Nanobody mutants against a DUF2442 domain-containing protein

A glutamate on an exposed strand, flanked by hydrophobic side chains, marks the binding site on this DUF2442 domain-containing protein from Gammaproteobacteria. The starting nanobody meets it with its CDR2 and CDR3 loops. All structures and binding effects here are computer predictions, not measurements.

Target: MTARLIAAWPLERYQIWLAYADGTEGAVDLEDQLAPWSLEPLRDLREFRRLKLDRGQNLLVWPNGIELDPTVLHREIKLRRRRKRVGFR

Starting nanobody: QVQLVESGGGLVQAGGSLRLSCAASRRDVSNYAMAWFRQAPGKEREFVAKILPFSGSTTYGDSVKGRFTISRDNAEYLVYLQMDSLKPEDTAVYYCAANSGVIVTNSPDQYDYWGQGTQVTVSS

In silico complex, binder last:
């Protein structure tokens, strides 16, 4: 099922804070995702911070057709929270 | 390793329709963004359409908006491209592609799996 994003805003560097309708929230760091050459414009932090939430499509969008499906990040945030709470070695 | 196989190409008259299919060898592609690109002789690959795996959001190249529709089968192994109102300039080899990453663009360098292509020829 699609995780509905209700808010997103940039933090330091390439981090963004995400808040979802189910109460899940957290930061994700996208720096490692920006390696492909077609994403080079987003390495400029001024461009990176131009992200918008498209509420109708439930997408994070940047100019020039760059998109991110927040459902992928929802699962990552839940996974990280589960790992922190369990504390396994 | 994911293998993608396109089918449904052929010869069609201008104004006609075709539906292309893309079959994936592994079910984990249901979690991937899927796209169609095309390449005419002597030109670079052109973005045609993409569909995101969870939201189902679709995006189209400007030259095909309103004429082409990308869709995904609930069986999770098939992606379609419905091509209506075909023009001679749509003549190209059409490729299915998959992106297993988080950020999706309209650029070929974001797609890590590719099919071998299917020829579409639109005659006057």
């Amino acid at each position: 099922m699609t995780a509905r994003l209700i808010a997103a805003w940039p933090l330091e560097r390439y981090q963004i804070w995400l808040a979802y309708a189910d109460g899940t929230e957290g930061a994700v760091d996208l720096e490692d995702q920006l390696a492909p050459w077609s994403l080079e414009p987003l390495r400029d932090l001024r461009e990176f911070r131009r992200l918008k939430l498209d509420r109708g499509q439930n997408l994070l969008v940047w100019p020039n057709g760059i998109e991110l499906d927040p459902t992928v990040l929802h699962r990552e945030i839940k996974l990280r929270r589960r790992r922190k709470r369990v504390g396994f070695r | 390793q994911v293998q993608l196989v396109e089918s449904g190409g052929g010869l069609v008259q201008a104004g006609g329709s075709l539906r292309l299919s893309c079959a994936a060898s592994r079910r984990d592609v249901s979690n991937y963004a899927m796209a169609w690109f095309r390449q005419a002789p002597g030109k670079e690959r052109e973005f045609v359409a993409k569909i995101l795996p969870f939201s189902g959001s679709t995006t189209y190249g400007d030259s095909v908006k309103g004429r082409f529709t990308i869709s995904r089968d609930n069986a999770e192994y098939l992606v379609y491209l419905q091509m209506d109102s075909l023009k001679p300039e749509d003549t190209a080899v059409y490729y299915c592609a998959a992106n297993s990453g988080v950020i999706v663009t309209n650029s070929p360098d974001q797609y890590d799996y590719w099919g071998q292509g299917t020829q579409v020829t639109v005659s006057s």

Numbering is sequential along each chain, not by an antibody scheme. Every change is in the nanobody, and the residues it contacts are the target's. Each mutant is made from, and compared with, the best design so far, called the parent.

1. Q: What do p.Val102Phe and p.Ser107Glu do in CDR3, where Val102 packs against Gln33 and Val72 and Ser107 grazes Trp37 and Ser38? A: The mutant ranks lower and is dropped, with no reliable binding pose. The ring may crowd its site, but the two changes cannot be separated.

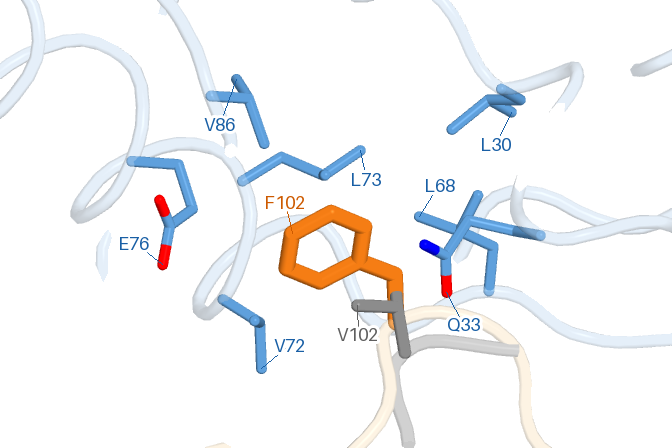
p.Val102Phe near target Gln33, Val72 and Leu73, with the old side chain gray, the new one orange and target residues blue. Only one of the repeated predictions is pictured each time, with dashes for its possible hydrogen bonds; the discussion ignores those that don't recur across predictions.

2. Q: CDR3's Thr105 rests on Leu39 and Ile66, so how does p.Thr105Ser fare? A: Predicted binding is stronger, and this becomes the parent. Serine only brushes Ser38, Gly65 and Ile66, while nanobody Val102 trades its Val72 contact for a backbone hydrogen bond to Gln33. Removing threonine's branch may let the loop settle differently.

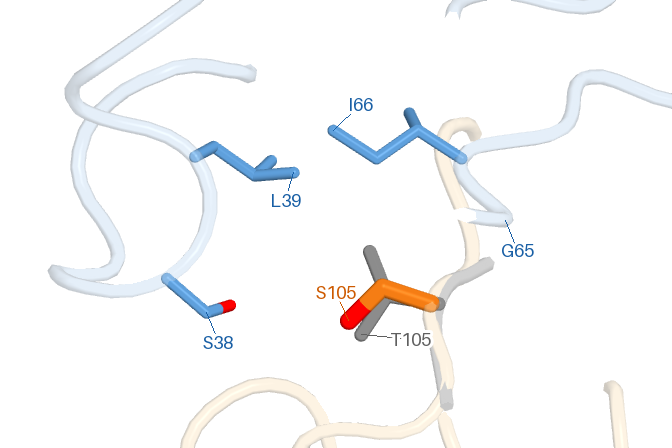
p.Thr105Ser beside target Ser38, Leu39, Gly65 and Ile66.

3. Q: What follows p.Phe54Leu in CDR2, where the ring lies against Asp69, Thr71 and Val72 and the backbone hydrogen-bonds to Asp69? A: It ranks far lower and is discarded. The complex cannot be modelled confidently, suggesting that this patch needs a flat ring as well as hydrophobicity.

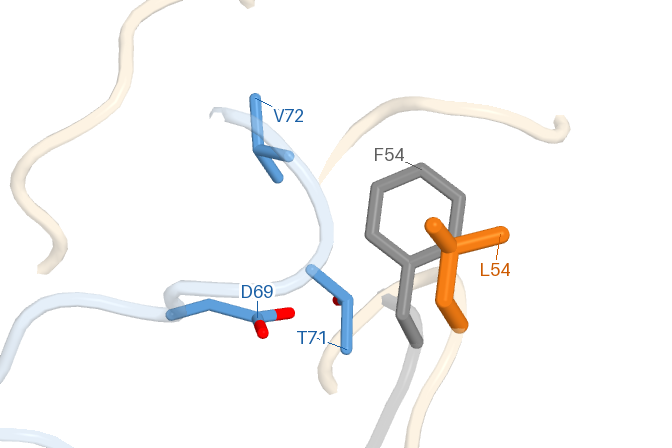
p.Phe54Leu beside target Asp69, Thr71 and Val72.

4. Q: Ile103 in CDR3 packs against Gln33 and Leu39; what about p.Ile103Val? A: Predicted binding is much weaker, so the parent stays. No dependable pose emerges. One carbon shorter, valine probably underfills a hydrophobic pocket.

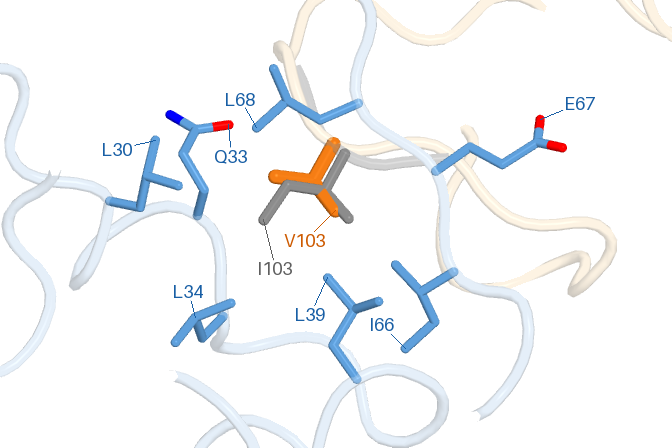
p.Ile103Val among target Gln33, Leu34, Leu39, Ile66 and Leu68.

5. Q: How does p.Ser55Asp affect CDR2, where Ser55 makes a backbone hydrogen bond to Asp69? A: The mutant ranks far lower and is set aside, its placement uncertain. A new carboxylate so near the target's aspartate would plausibly be repelled.

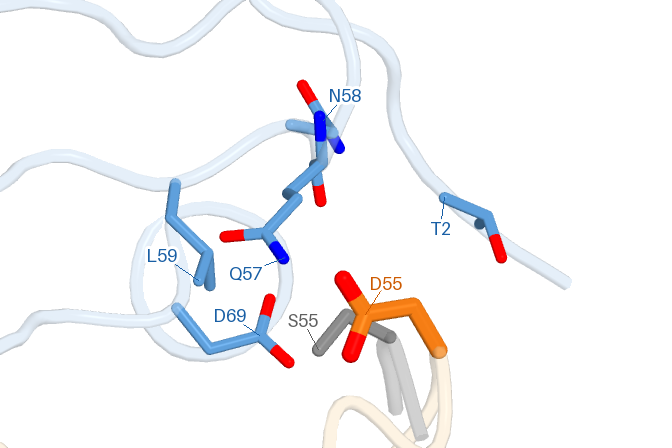
p.Ser55Asp near target Leu59 and Asp69, overlaid on the parent's pose.

6. Q: With Ser55 bonded to Asp69 and Ile103 against Gln33 and Leu39, what do p.Ser55Arg and p.Ile103Val do together? A: They rank far lower, and neither is kept. There is no trustworthy pose. Since valine alone does similar damage, this says little about arginine except that it offers no rescue.

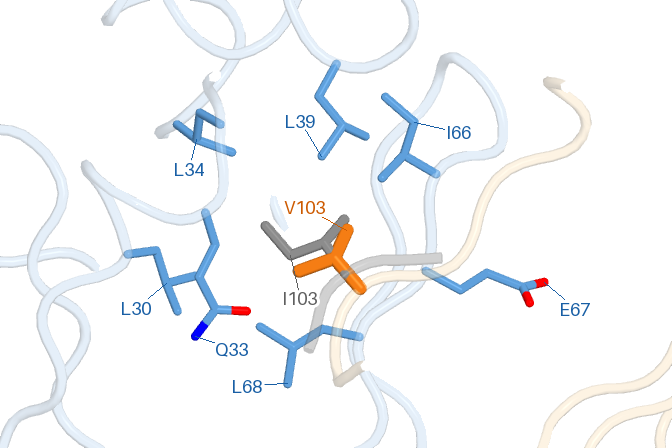
p.Ile103Val among target Gln33, Leu39 and Ile66.

7. Q: What about p.Ile103Leu, at that same contact with Gln33 and Leu39? A: Predicted binding is much stronger, making this the new parent. Leucine keeps both contacts and adds Trp62, Ile66 and Leu68. It has isoleucine's atoms but branches farther from the backbone, which likely puts its bulk deeper in the pocket.

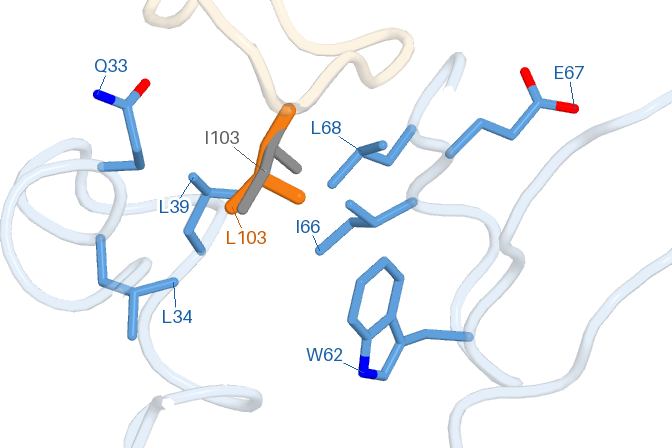
p.Ile103Leu among target Gln33, Leu39, Trp62, Ile66 and Leu68.

8. Q: Phe54 still covers Asp69, Thr71 and Val72; how does p.Phe54Gln compare? A: It ranks lower and is not retained. Glutamine reaches Thr71 and Val72 but loses both the packing and the backbone bond at Asp69. In CDR3, Val102 leaves Leu73 and Asp109 loses its bonds to the backbone of Trp37 and Ser38, so the ring may steady the whole interface.

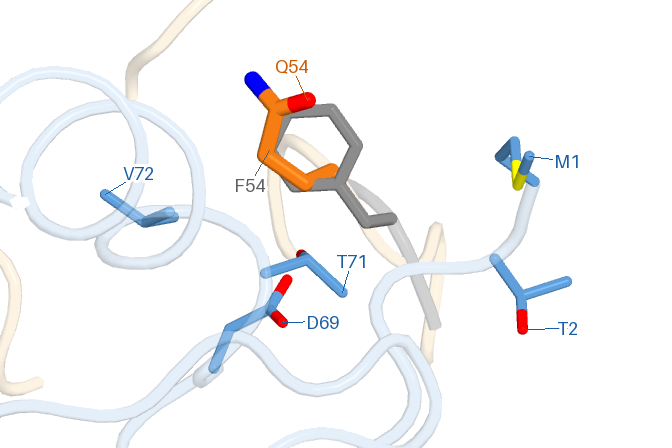
p.Phe54Gln beside target Asp69, Thr71 and Val72.

9. Q: Val102 now hydrogen-bonds to Gln33 and packs against it, Val72 and Leu73, so what does p.Val102Leu do? A: Predicted binding is weaker, and valine stays. Leucine holds Gln33 and Val72 but not Leu73, and nanobody Asp109 loses its hydrogen bonds to Trp37 and Ser38. The extra bulk may displace CDR3.

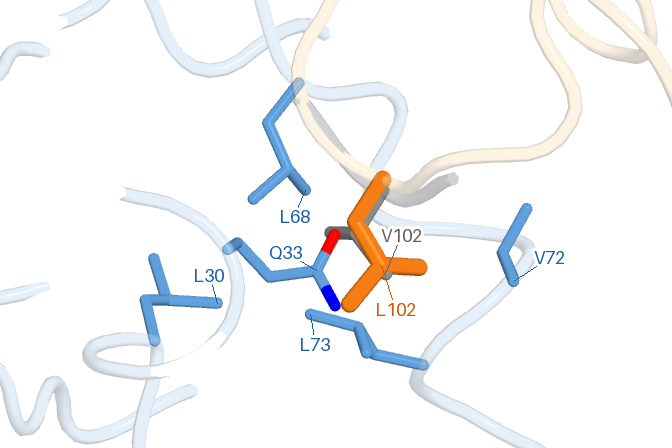
p.Val102Leu near target Gln33, Val72 and Leu73.

10. Q: Leu52 in CDR2 packs against Leu59 and Glu67, and Asp109 in CDR3 hydrogen-bonds to Trp37 and Ser38; what comes of p.Leu52Met with p.Asp109Gly? A: The pair ranks higher, and both enter the parent. Methionine keeps leucine's partners, while glycine merely skims Pro36 and Ser38. Nanobody Pro53 gains contact with Asp69, and nanobody Ser57 a hydrogen bond to Gln57. A better-seated CDR2 may outweigh the lost bonds, though neither change is tested alone.

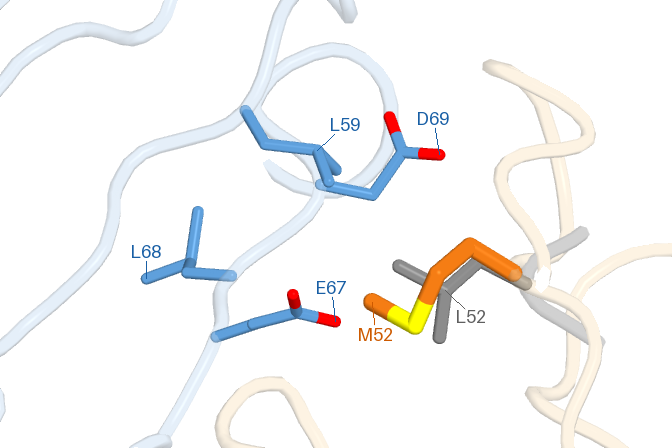
p.Leu52Met beside target Leu59, Glu67, Leu68 and Asp69.

11. Q: In this parent Val102 bonds to Gln33 and packs against it and Leu73; how does p.Val102Leu fare here? A: The mutant ranks lower and is dropped. Leucine keeps Gln33 but swaps Leu73 for Val72, and nanobody Ser55 slips off Leu59. Compact valine seems the closer fit.

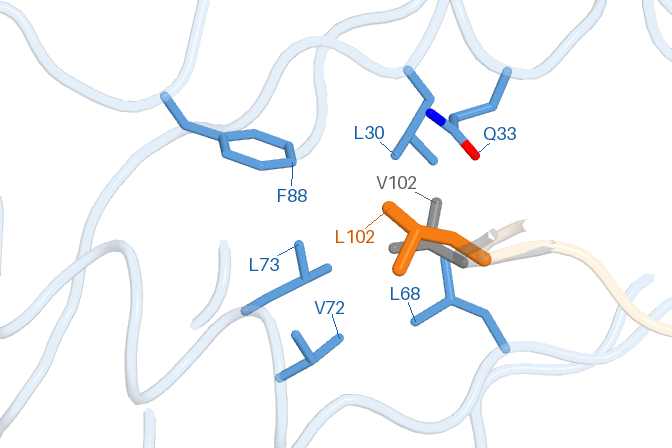
p.Val102Leu near target Gln33, Leu68, Val72 and Leu73.

12. Q: What does p.Phe54Gln do now that Phe54 has backbone bonds to Thr2 and Asp69, besides covering Asp69, Thr71 and Val72? A: Predicted binding is far weaker, so phenylalanine remains. Glutamine loses the Thr2 bond and the packing on Asp69. Its CDR2 neighbours rearrange, gaining some contacts while Met52 leaves Glu67, Pro53 leaves Asp69 and Ser55 leaves Leu59. A flexible polar chain apparently cannot brace the loop as a ring does.

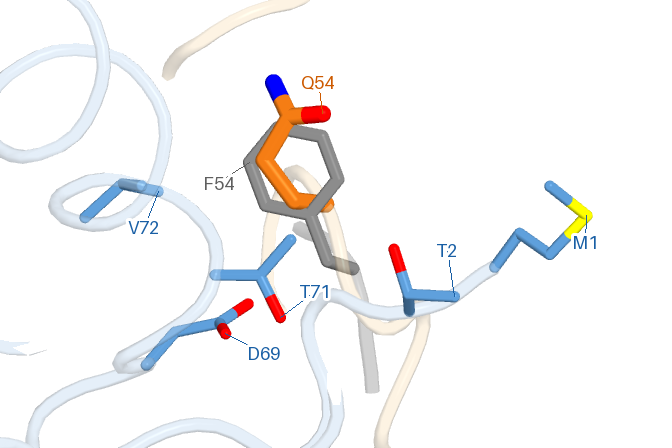
p.Phe54Gln near target Thr2, Asp69, Thr71 and Val72.

13. Q: Ser107 makes only glancing contact with Ser38, so what is the effect of p.Ser107Ile? A: It ranks lower and is left behind. Isoleucine touches Ser38 just as lightly, and nanobody Gln110 loses its hydrogen bond to that residue. That loss may account for the drop.

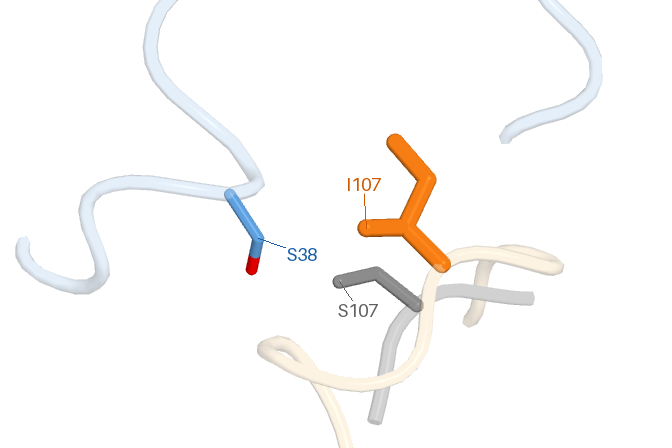
p.Ser107Ile beside target Ser38.

14. Q: Ser105 grazes Ile66, and Gly109 grazes Pro36 and Ser38; what do p.Ser105His and p.Gly109Asp bring? A: Predicted binding is stronger, and both are carried forward. Histidine hydrogen-bonds to the backbone of Asn64 and packs against Gly65 and Ile66. The restored aspartate packs against Trp37 and Ser38 and bonds to both again. Nanobody Met52 gains Leu68, while Phe54 loses its Thr2 bond. Either set of new polar contacts could explain the gain.

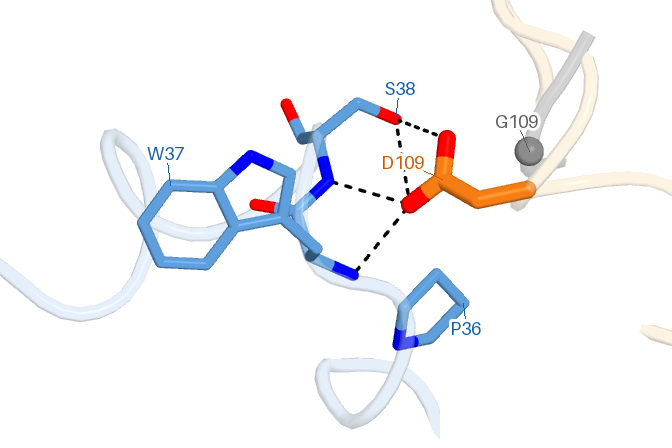
p.Gly109Asp beside target Pro36, Trp37 and Ser38.

15. Q: Val102 contacts Gln33, Leu68 and Leu73, and Leu103 sits among Gln33, Leu34, Leu39, Trp62, Ile66 and Leu68; how do p.Val102Met and p.Leu103Thr fare? A: This mutant ranks far lower and is discarded, lacking a credible pose. Short, polar threonine probably suits the pocket poorly, though the longer methionine may share the blame.

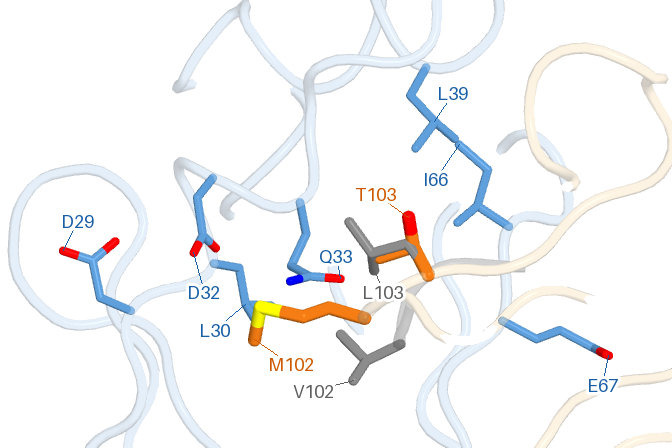
p.Leu103Thr and p.Val102Met near target Leu30, Gln33, Leu39 and Ile66, overlaid on the parent's pose.

16. Q: In CDR2, Lys50 forms a salt bridge with Glu67 and Pro53 rests on Asp69, so what follows p.Lys50Thr with p.Pro53Glu? A: Predicted binding is much weaker, and the parent stands. No pose is convincing. The pair removes a favorable charge pairing and puts an acid near Asp69, and either could be responsible.

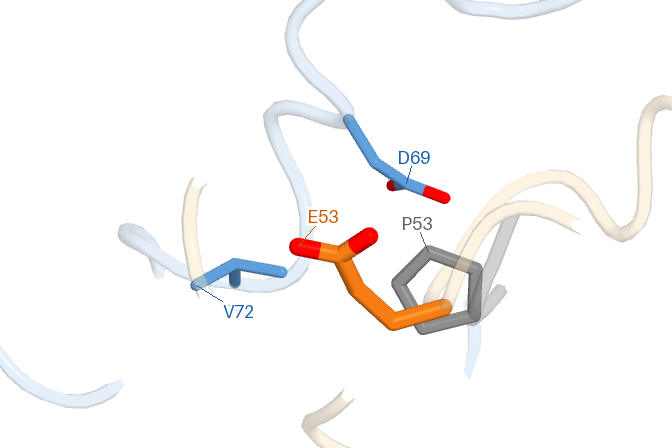
p.Pro53Glu near target Asp69 and Val72, overlaid on the parent's pose.

17. Q: What about p.Thr59Tyr, at a CDR2 residue that only brushes Glu67? A: It ranks far lower and is not kept. The model finds no secure placement, which so light a contact does not explain. Tyrosine might crowd the nearby salt bridge.

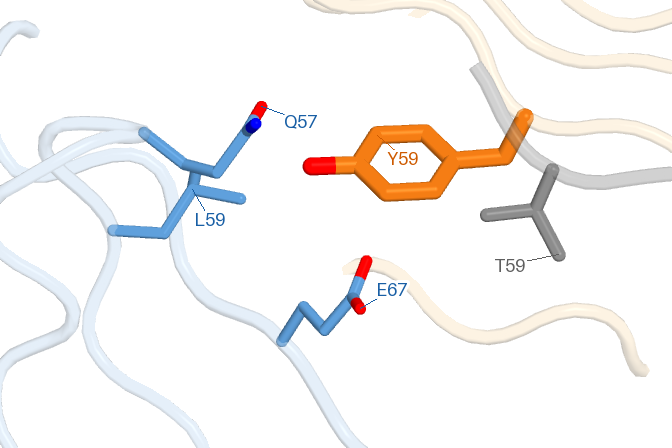
p.Thr59Tyr near target Gln57, Leu59 and Glu67.

18. Q: With Phe54 on Asp69, Thr71 and Val72, and Ser107 skimming Ser38, what do p.Phe54Tyr and p.Ser107Tyr do? A: The mutant ranks about level with the parent, which is retained. Tyr54 reproduces phenylalanine's contacts, and Tyr107 packs against Ser38. This fits a preference for an aromatic ring at 54, although opposing effects could be cancelling.

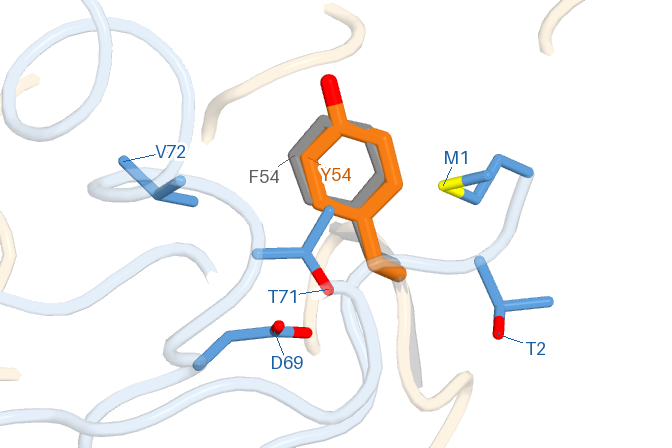
p.Phe54Tyr beside target Asp69, Thr71 and Val72.

19. Q: Ser55 touches Leu59 and bonds to Asp69, while CDR3's Gly101 grazes Gln33; what results from p.Ser55Asp with p.Gly101Ala? A: Predicted binding is far weaker, and both are dropped. The pose is again unreliable. Aspartate alone has this effect in an earlier parent, so alanine's role is unknown.

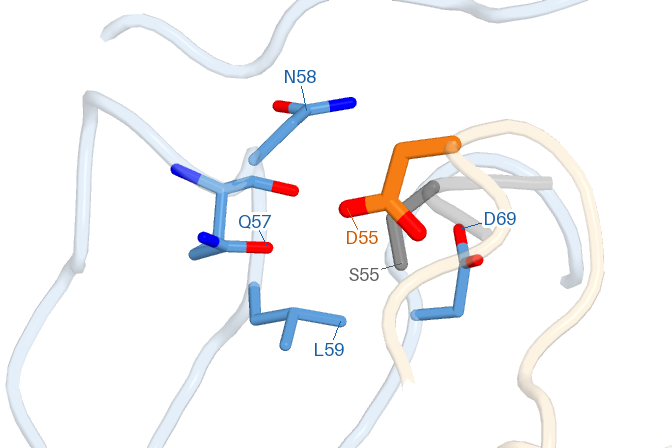
p.Ser55Asp near target Gln57, Leu59 and Asp69, overlaid on the parent's pose.

The best design is mutant 14, which ranks far higher than the start and has a confidently predicted interface. Its net changes are p.Leu52Met, p.Ile103Leu and p.Thr105His.

Final nanobody: QVQLVESGGGLVQAGGSLRLSCAASRRDVSNYAMAWFRQAPGKEREFVAKIMPFSGSTTYGDSVKGRFTISRDNAEYLVYLQMDSLKPEDTAVYYCAANSGVLVHNSPDQYDYWGQGTQVTVSS

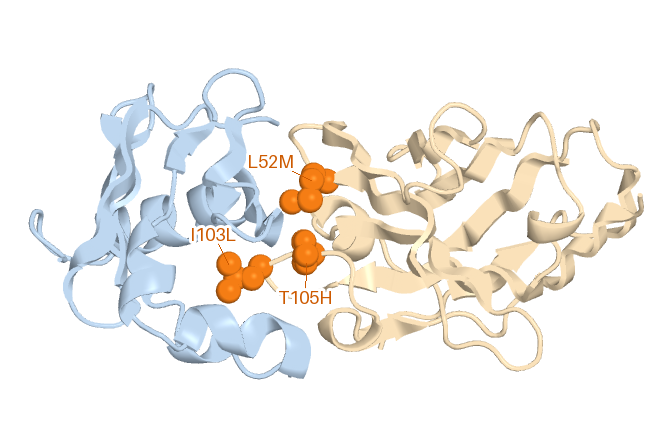
The final complex, with the target pale blue, the nanobody pale orange and side chains that differ from the start as orange spheres.

The predictions favor a binder with two hydrophobic anchors. One is leucine at 103, filling the target's pocket of Leu34, Leu39, Trp62, Ile66 and Leu68. The other is an aromatic ring at 54, over target Asp69, Thr71 and Val72. Between them, target Glu67 takes a salt bridge from Lys50 and a backbone-to-backbone hydrogen bond from Val104, and compact valine suits position 102. The best model also has Met52 on target Leu59, His105 bonded to target Asn64 and Asp109 bonded to target Trp37 and Ser38, though none of these is tested alone.

The predictions argue against a short side chain at 103, leucine or glutamine at 54, larger residues at 102, acids near target Asp69, tyrosine at nanobody position 59 and isoleucine at 107.